# A minibinder and a plant helical domain

Our target was a bifunctional inhibitor/plant lipid transfer protein/seed storage helical domain-containing protein from Magnoliopsida.

Target sequence: MKHFKSLTMLVLALMLLERVRSLEEQQVPIPTCASTFFSALIQLIPCRAAVAPFSPIPPSEACCNSLKALGQPCLCVLVNGPPISGVDRNMALQLPEKCTANFEPCDTMN

Starting minibinder: SMILKILKIIIRSRMKPLDRELDILKRMYEEKPSEEIIKAIHEVNFPKDLLEALLYDVEQAEKEEEEEEENN

Structure prediction before any mutation:
């Protein structure tokens, strides 16, 4: 009896927390990057081998999953930001194609 | 903000020994190229790239503060 009521209240609390988080995410209609440069760089660590200068290494599944989760606006922030020694910009721009992601081009590069 | 200025100082102080180590490694590579030296350069560049990313974010926060002050 006590465990059933406690479990029910926990489930309701978790559902309410998920609703609040979902509403906050849906309030970002502008195609801008919500992540910091540092956080975006950390999220693409699985891609380091594929974006190194002159690297022949294709992106791993972990890299492509991380790229799709990061999103096009944040990839463009990384590419258009300060140079990173382990990242070739041209190689990074090719990641969406290599991962079969439907990203728009980063316009500011043109 | 004084906090953002202090963070920049701390970040730059952590970058200095990495820059010195890179300078030594690059000179060694110019004298005698080897795969071991290239590997060592990559190992130093990784933490340096992370520190540069943090410094960039702090600089962007400072620009936002300056823009707010100018609009007030």
């Amino acid at each position: 009896m006590k465990h059933f009521k406690s479990l029910t209240m926990l489930v309701l609390a978790l559902m309410l927390l998920e609703r609040v988080r979902s509403l906050e995410e849906q309030q970002v209609p502008i195609p801008t990057c919500a992540s910091t440069f540092f956080s975006a760089l950390i999220q693409l660590i699985p891609c380091r081998a594929a974006v190194a200068p002159f690297s022949p290494i294709p992106p791993s599944e972990a890299c492509c999953n991380s790229l799709k989760a990061l999103g096009q606006p944040c990839l463009c922030v990384l590419v258009n930001g300060p140079p990173i020694s382990g990242v070739d910009r041209n190689m990074a721009l090719q990641l969406p194609e290599k991962c079969t992601a439907n990203f728009e081009p980063c316009d500011t590069m043109n | 903000s004084m906090i953002l200025k202090i963070l920049k100082i701390i970040i730059r102080s952590r970058m200095k020994p990495l820059d010195r180590e890179l300078d030594i490694l690059k000179r060694m590579y110019e004298e005698k190229p080897s795969e071991e030296i290239i590997k060592a350069i990559h190992e130093v560049n990784f933490p340096k790239d992370l520190l540069e990313a943090l410094l960039y974010d702090v600089e962007q926060a400072e620009k936002e503060e300056e823009e707010e002050e100018e609009n007030n």

Every structure and every effect on binding described here came from computer prediction, with nothing measured at the bench.

## The binding face and its surroundings

We began with His42→Asn/Asn45→Tyr/Leu50→Ile, all on the binder's second helix. His42 had no steady partner, Asn45 rested against target Ser85, and Leu50 against target Phe38. The outcome was a large loss of predicted binding. The variant could not be placed reliably, so we had no new contacts to read. Tyrosine may have crowded the target loop, or isoleucine may have fitted less well than leucine.

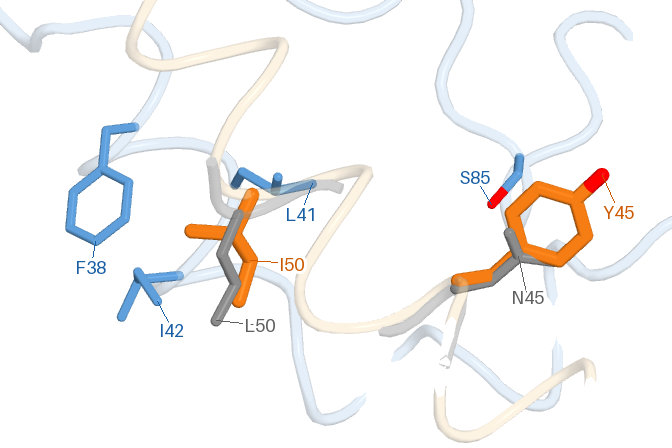
Asn45→Tyr/Leu50→Ile on the earlier pose, near target Phe38 and Ser85, with old side chains gray, new ones orange and target residues blue. In every panel, a dashed line is a polar contact in that particular model; the description keeps to bonds found in a majority of the models.

Round two tried Glu21→Arg on the first helix, where the glutamate made no lasting contact with the target. As a result, predicted affinity fell sharply, and the binder's position became uncertain. The contacts did not explain this, though reversing a charge might have disturbed the binder's own fold.

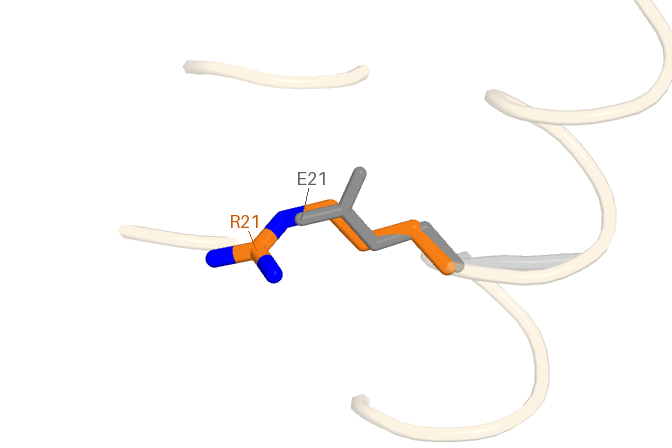
Glu21→Arg on the earlier pose, with no target residue near enough to draw.

Next came Asp49→Pro/Tyr56→Trp. Asp49 lay against target Ile84 and Ser85, hydrogen bonding to the Ser85 side chain and the backbone of Ser85 and Gly86. Binder Tyr56 touched target Phe37 and Pro82. When binding was modelled, the pair hurt it, leaving no dependable arrangement. Proline strains helices and lacks aspartate's carboxylate, which made it a suspect, but the larger tryptophan could have contributed.

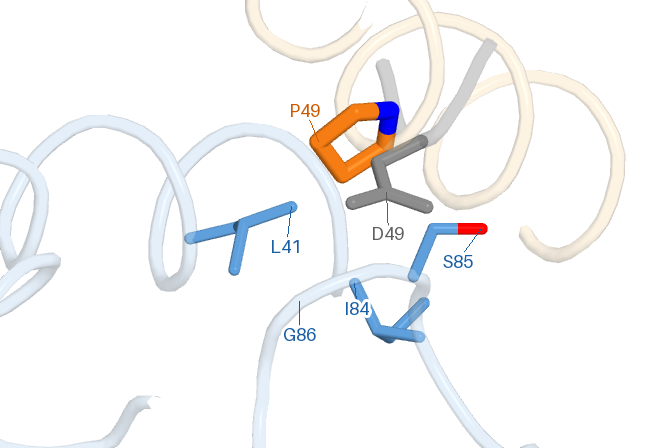
Asp49→Pro beside target Leu41, Ile84, Ser85 and Gly86.

Round four combined Leu54→Arg/Tyr56→Gln/Asp57→Leu. Leu54 leaned on target Phe38, and Tyr56 on target Phe37 and Pro82. Asp57 touched target Thr36 and Phe37 and hydrogen bonded to the backbone of Phe37 and Phe38. This sequence was predicted to bind far more loosely, with no clear placement. It put polar groups where greasy ones had been, and leucine where hydrogen bonds had been, and either mismatch could have mattered.

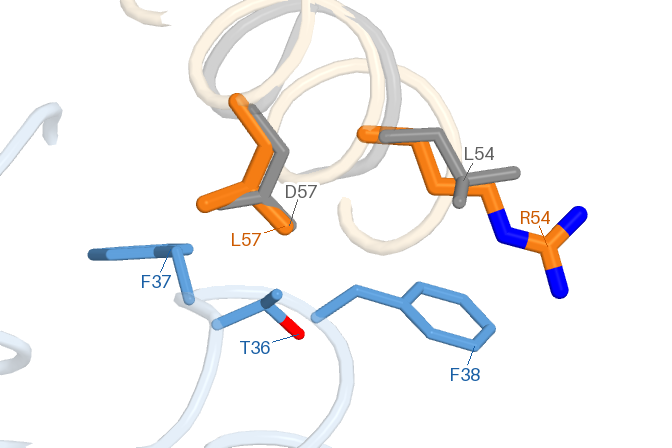
Leu54→Arg/Asp57→Leu on the earlier pose, with target Thr36, Phe37 and Phe38.

What about Leu50→Ile/Glu52→Met/Asp57→Lys? Leu50 met target Phe38, Glu52 only grazed target Pro83, and Asp57 held the backbone of target Phe37 and Phe38. The computed outcome was a heavy loss of binding, and the starting design remained our reference. No trustworthy complex emerged. Backbone amides at the start of a helix generally welcome a carboxylate, so lysine was plausibly a poor match, although it was not tested alone.

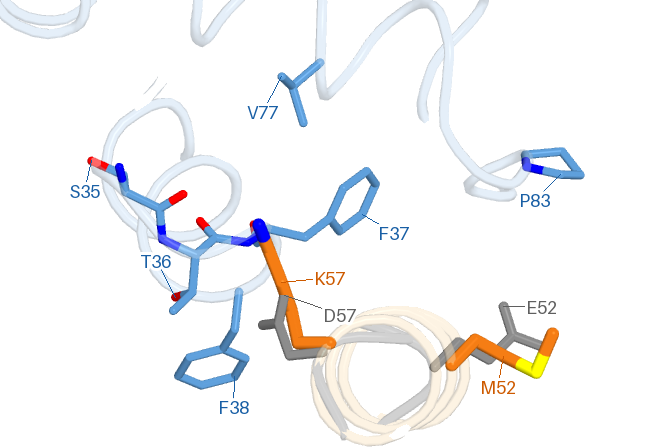
Glu52→Met/Asp57→Lys on the earlier pose, near target Thr36, Phe37, Phe38 and Pro83.

## The flanks of the second helix

Round six made a single substitution, Glu64→Ala, at a position with no steady target contact. With it, predicted affinity increased, and this design became the reference. The alanine found no partner either, so direct contacts offered no explanation. Perhaps it steadied the helix by easing repulsion in a stretch crowded with glutamates.

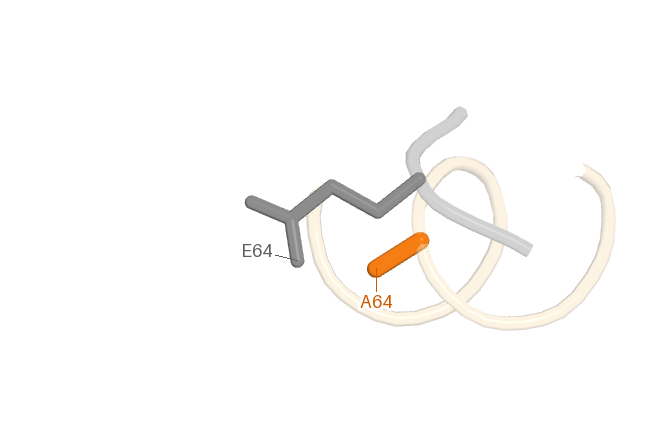
Glu64→Ala, with no target residue close enough to show.

Keeping Ala64, we came to Ile37→Val, where the binder's isoleucine also had no regular partner on the target. Binding was computed, and the substitution hurt it. Valine made no steady contact either. The cause may have lain within the binder, where one carbon fewer could have loosened the packing.

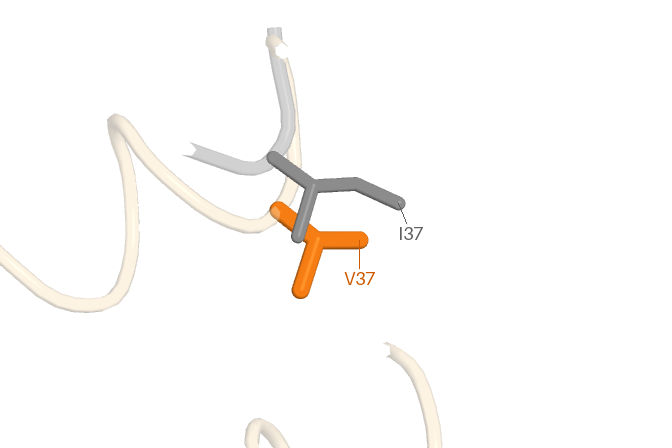
Binder Ile37→Val, with no target residue within drawing range.

## The middle of the binding face

Round eight brought Phe46→Leu/Tyr56→Trp/Asp57→Ile. Phe46 sat against target Ile45 and Arg48, Tyr56 against target Phe37 and Pro82, and Asp57 bonded to the target backbone at Phe37 and Phe38. The sequence carrying all three bound much more loosely in the prediction, and its position was unresolved. A lost ring, an enlarged ring and a missing carboxylate were all candidate causes.

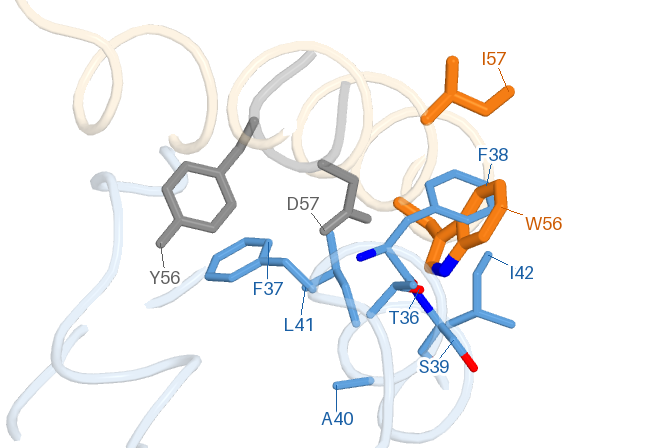
Tyr56→Trp/Asp57→Ile on the earlier pose, beside target Thr36 through Ile42.

Then came Phe46→Trp alone, enlarging the ring that lay on target Ile45 and Arg48. The outcome was a steep drop in predicted binding, with no reliable structure of the complex. Being aromatic was apparently not enough. The space beside those target side chains probably suited phenylalanine's size and shape more closely.

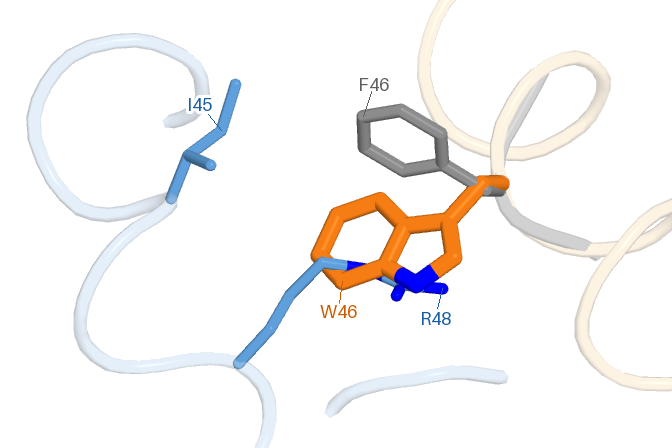
Phe46→Trp on the earlier pose, with target Ile45 and Arg48.

Round ten paired Phe46→Tyr/Asp49→Tyr. That added a hydroxyl to the same ring and replaced the aspartate that touched target Ile84 and bonded to the backbone of Ser85 and Gly86. In consequence, expected affinity decreased greatly, and the new contacts could not be trusted. A bulky tyrosine probably could not reproduce aspartate's hold on that loop, and the hydroxyl at position 46 may have been awkward to bury.

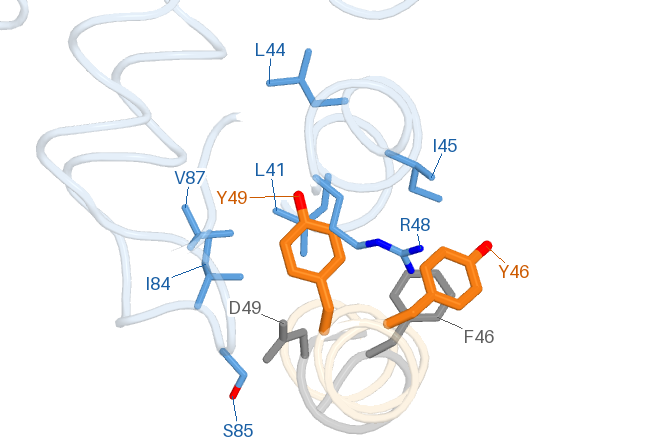
Phe46→Tyr/Asp49→Tyr among target Leu41, Ile45, Arg48, Ile84 and Ser85.

Round eleven tried Asp49→Met/Glu52→Trp/Ala53→Leu. Asp49 held that same loop, Glu52 brushed target Pro83 and Ile84, and Ala53 nestled against target Phe37 and Phe38. Evaluated computationally, the trio hurt binding badly and gave no convincing placement. Every side chain had become larger and greasier, so I would suspect crowding along with the loss of hydrogen bonding.

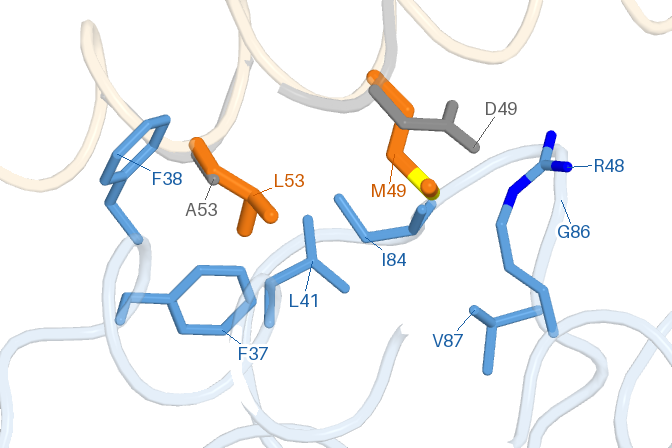
Asp49→Met/Ala53→Leu on the earlier pose, near target Phe37, Phe38, Ile84 and Gly86.

## Across both helices

Round twelve kept each residue's chemical class, with Glu30→Asp/Ile37→Val/Asp57→Glu. Of these, only Asp57 steadily engaged the target, at Thr36, Phe37 and Phe38. The resulting sequence was modelled as binding far more loosely, without a well-defined position. Glutamate's extra carbon might have carried its carboxylate past the backbone amides, but remember that Ile37→Val had already been unfavorable alone.

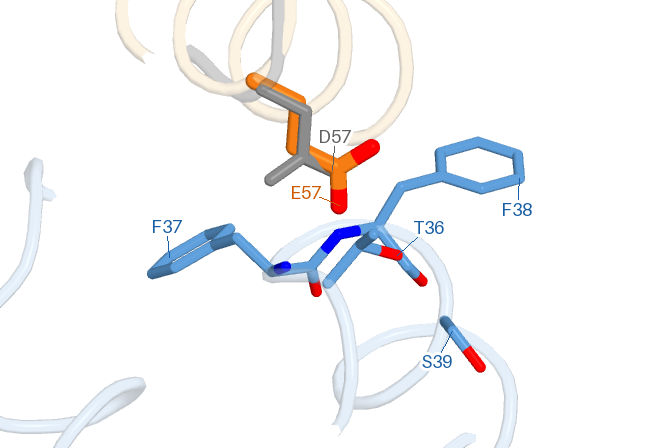
Asp57→Glu on the earlier pose, beside target Thr36 through Ser39.

Next we had Lys26→Tyr/Tyr29→His/Lys32→Ala, two substitutions on the first helix and one in the following loop. None of the old residues kept contact with the target. The outcome was a large gain in predicted binding, and all three entered the reference.

Tyr26 and His29 now pressed against target Phe54, as did binder Ile38. Binder His42 also reached target Ala52 and hydrogen bonded to the backbone of Pro53. Gathering rings and a hydrophobic side chain around a loop phenylalanine probably supplied an additional anchor, although no single substitution could claim the credit. Ala32 had no steady partner.

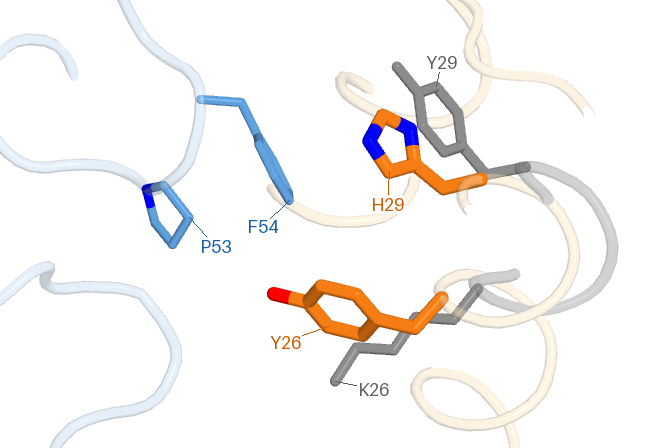
Lys26→Tyr/Tyr29→His near target Pro53 and Phe54, with the old binder laid onto the new pose.

Round fourteen applied His42→Asn/Glu52→Gln. His42 had the contacts I just described, while Glu52 by now lay against target Ile84 and hydrogen bonded to the backbone and side chain of Ser85. As a result of the pair, predicted affinity rose, and both were carried forward.

Yet Asn42 only skimmed target Ala52 and Pro53, and Gln52 kept target Ile84 but lost the hydrogen bonds. These contacts did not account for the gain. Removing a negative charge near binder Asp49 may have helped.

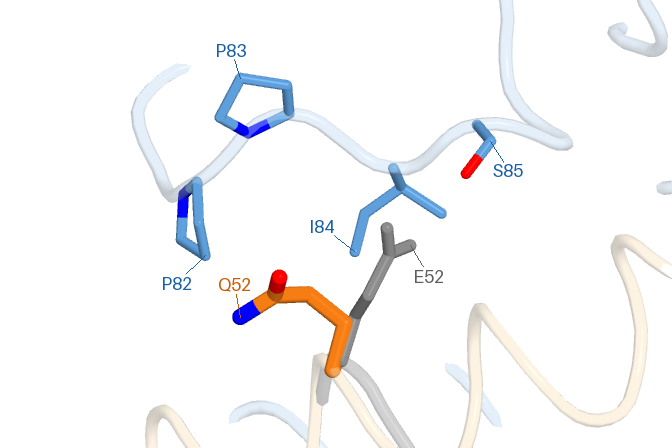
Glu52→Gln beside target Pro82, Pro83, Ile84 and Ser85.

Round fifteen tested Tyr26→Lys/Asn45→Tyr/Asp57→Glu. Tyr26 rested on target Phe54, and Asn45 touched target Ser85 and Gly86, bonding to the Ser85 backbone. Binder Asp57 still held the backbone of target Phe37 and Phe38. When binding was calculated, the combination hurt it severely, and no credible arrangement was found. Each substitution altered a separate patch, so the blame could have been shared. Both Asn45→Tyr and Asp57→Glu had appeared in earlier losses, though never alone.

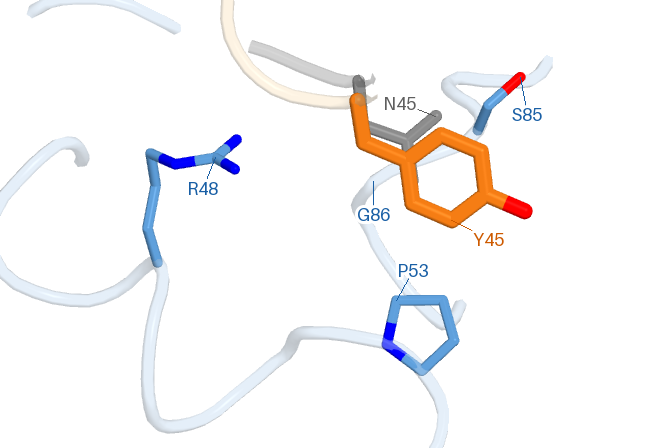
Asn45→Tyr with target Arg48, Pro53, Ser85 and Gly86.

Round sixteen was Ala53→Val, adding two methyl groups to the residue tucked against target Phe37 and Phe38. The sequence containing it was predicted to bind much more loosely than the reference. The binder sat differently, and valine touched target Phe38 but no longer Phe37. Together with the earlier leucine variant, this suggested that only a small side chain let the helix lie close to both rings.

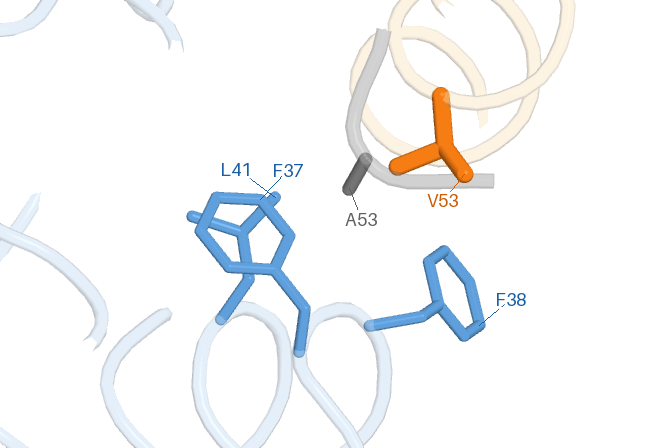
Ala53→Val beside target Phe37, Phe38 and Leu41.

## The whole interface

The best design overall was therefore the one from round fourteen. It carried Lys26→Tyr/Tyr29→His/Lys32→Ala/His42→Asn/Glu52→Gln/Glu64→Ala, had a confidently modelled interface, and was predicted to bind far better than the start.

Its sequence: SMILKILKIIIRSRMKPLDRELDILYRMHEEAPSEEIIKAINEVNFPKDLLQALLYDVEQAEKAEEEEEENN

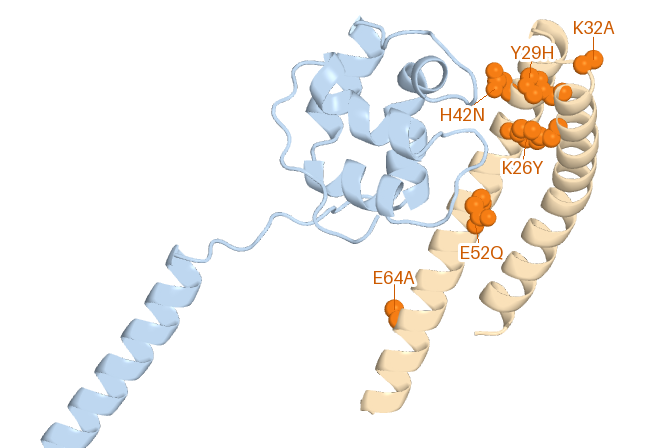
The final complex, with the target pale blue, the binder pale orange and side chains that differ from the start as orange spheres.

So what did this target want? Around target Phe37 and Phe38, the predictions favored a small alanine at binder position 53, flanked by Leu50 and Tyr56, with Asp57 bonding to the target backbone. Against target Ile45 and Arg48, they favored phenylalanine at binder position 46.

Along the target loop from Ile84 to Gly86, the preferred binder residues were polar. Asn45 and Asp49 bonded to its backbone, Lys48 bonded to target Ser85, and Gln52 lay against target Ile84. Asp49 also formed a salt bridge with target Arg48. The largest predicted gain came when binder Tyr26, His29 and Ile38 gathered around target Phe54.

The predictions argued most directly against enlarging binder Ala53 or Phe46, since those changes were tested alone. Every variant that replaced Asp49, Tyr56 or Asp57 also fared worse, though always alongside other substitutions. Even Glu21→Arg and Ile37→Val, at binder positions without steady target contacts, were disfavored. Overall, the predictions favored preserving the snug hydrophobic fit and the backbone-binding aspartates while extending aromatic contact to target Phe54.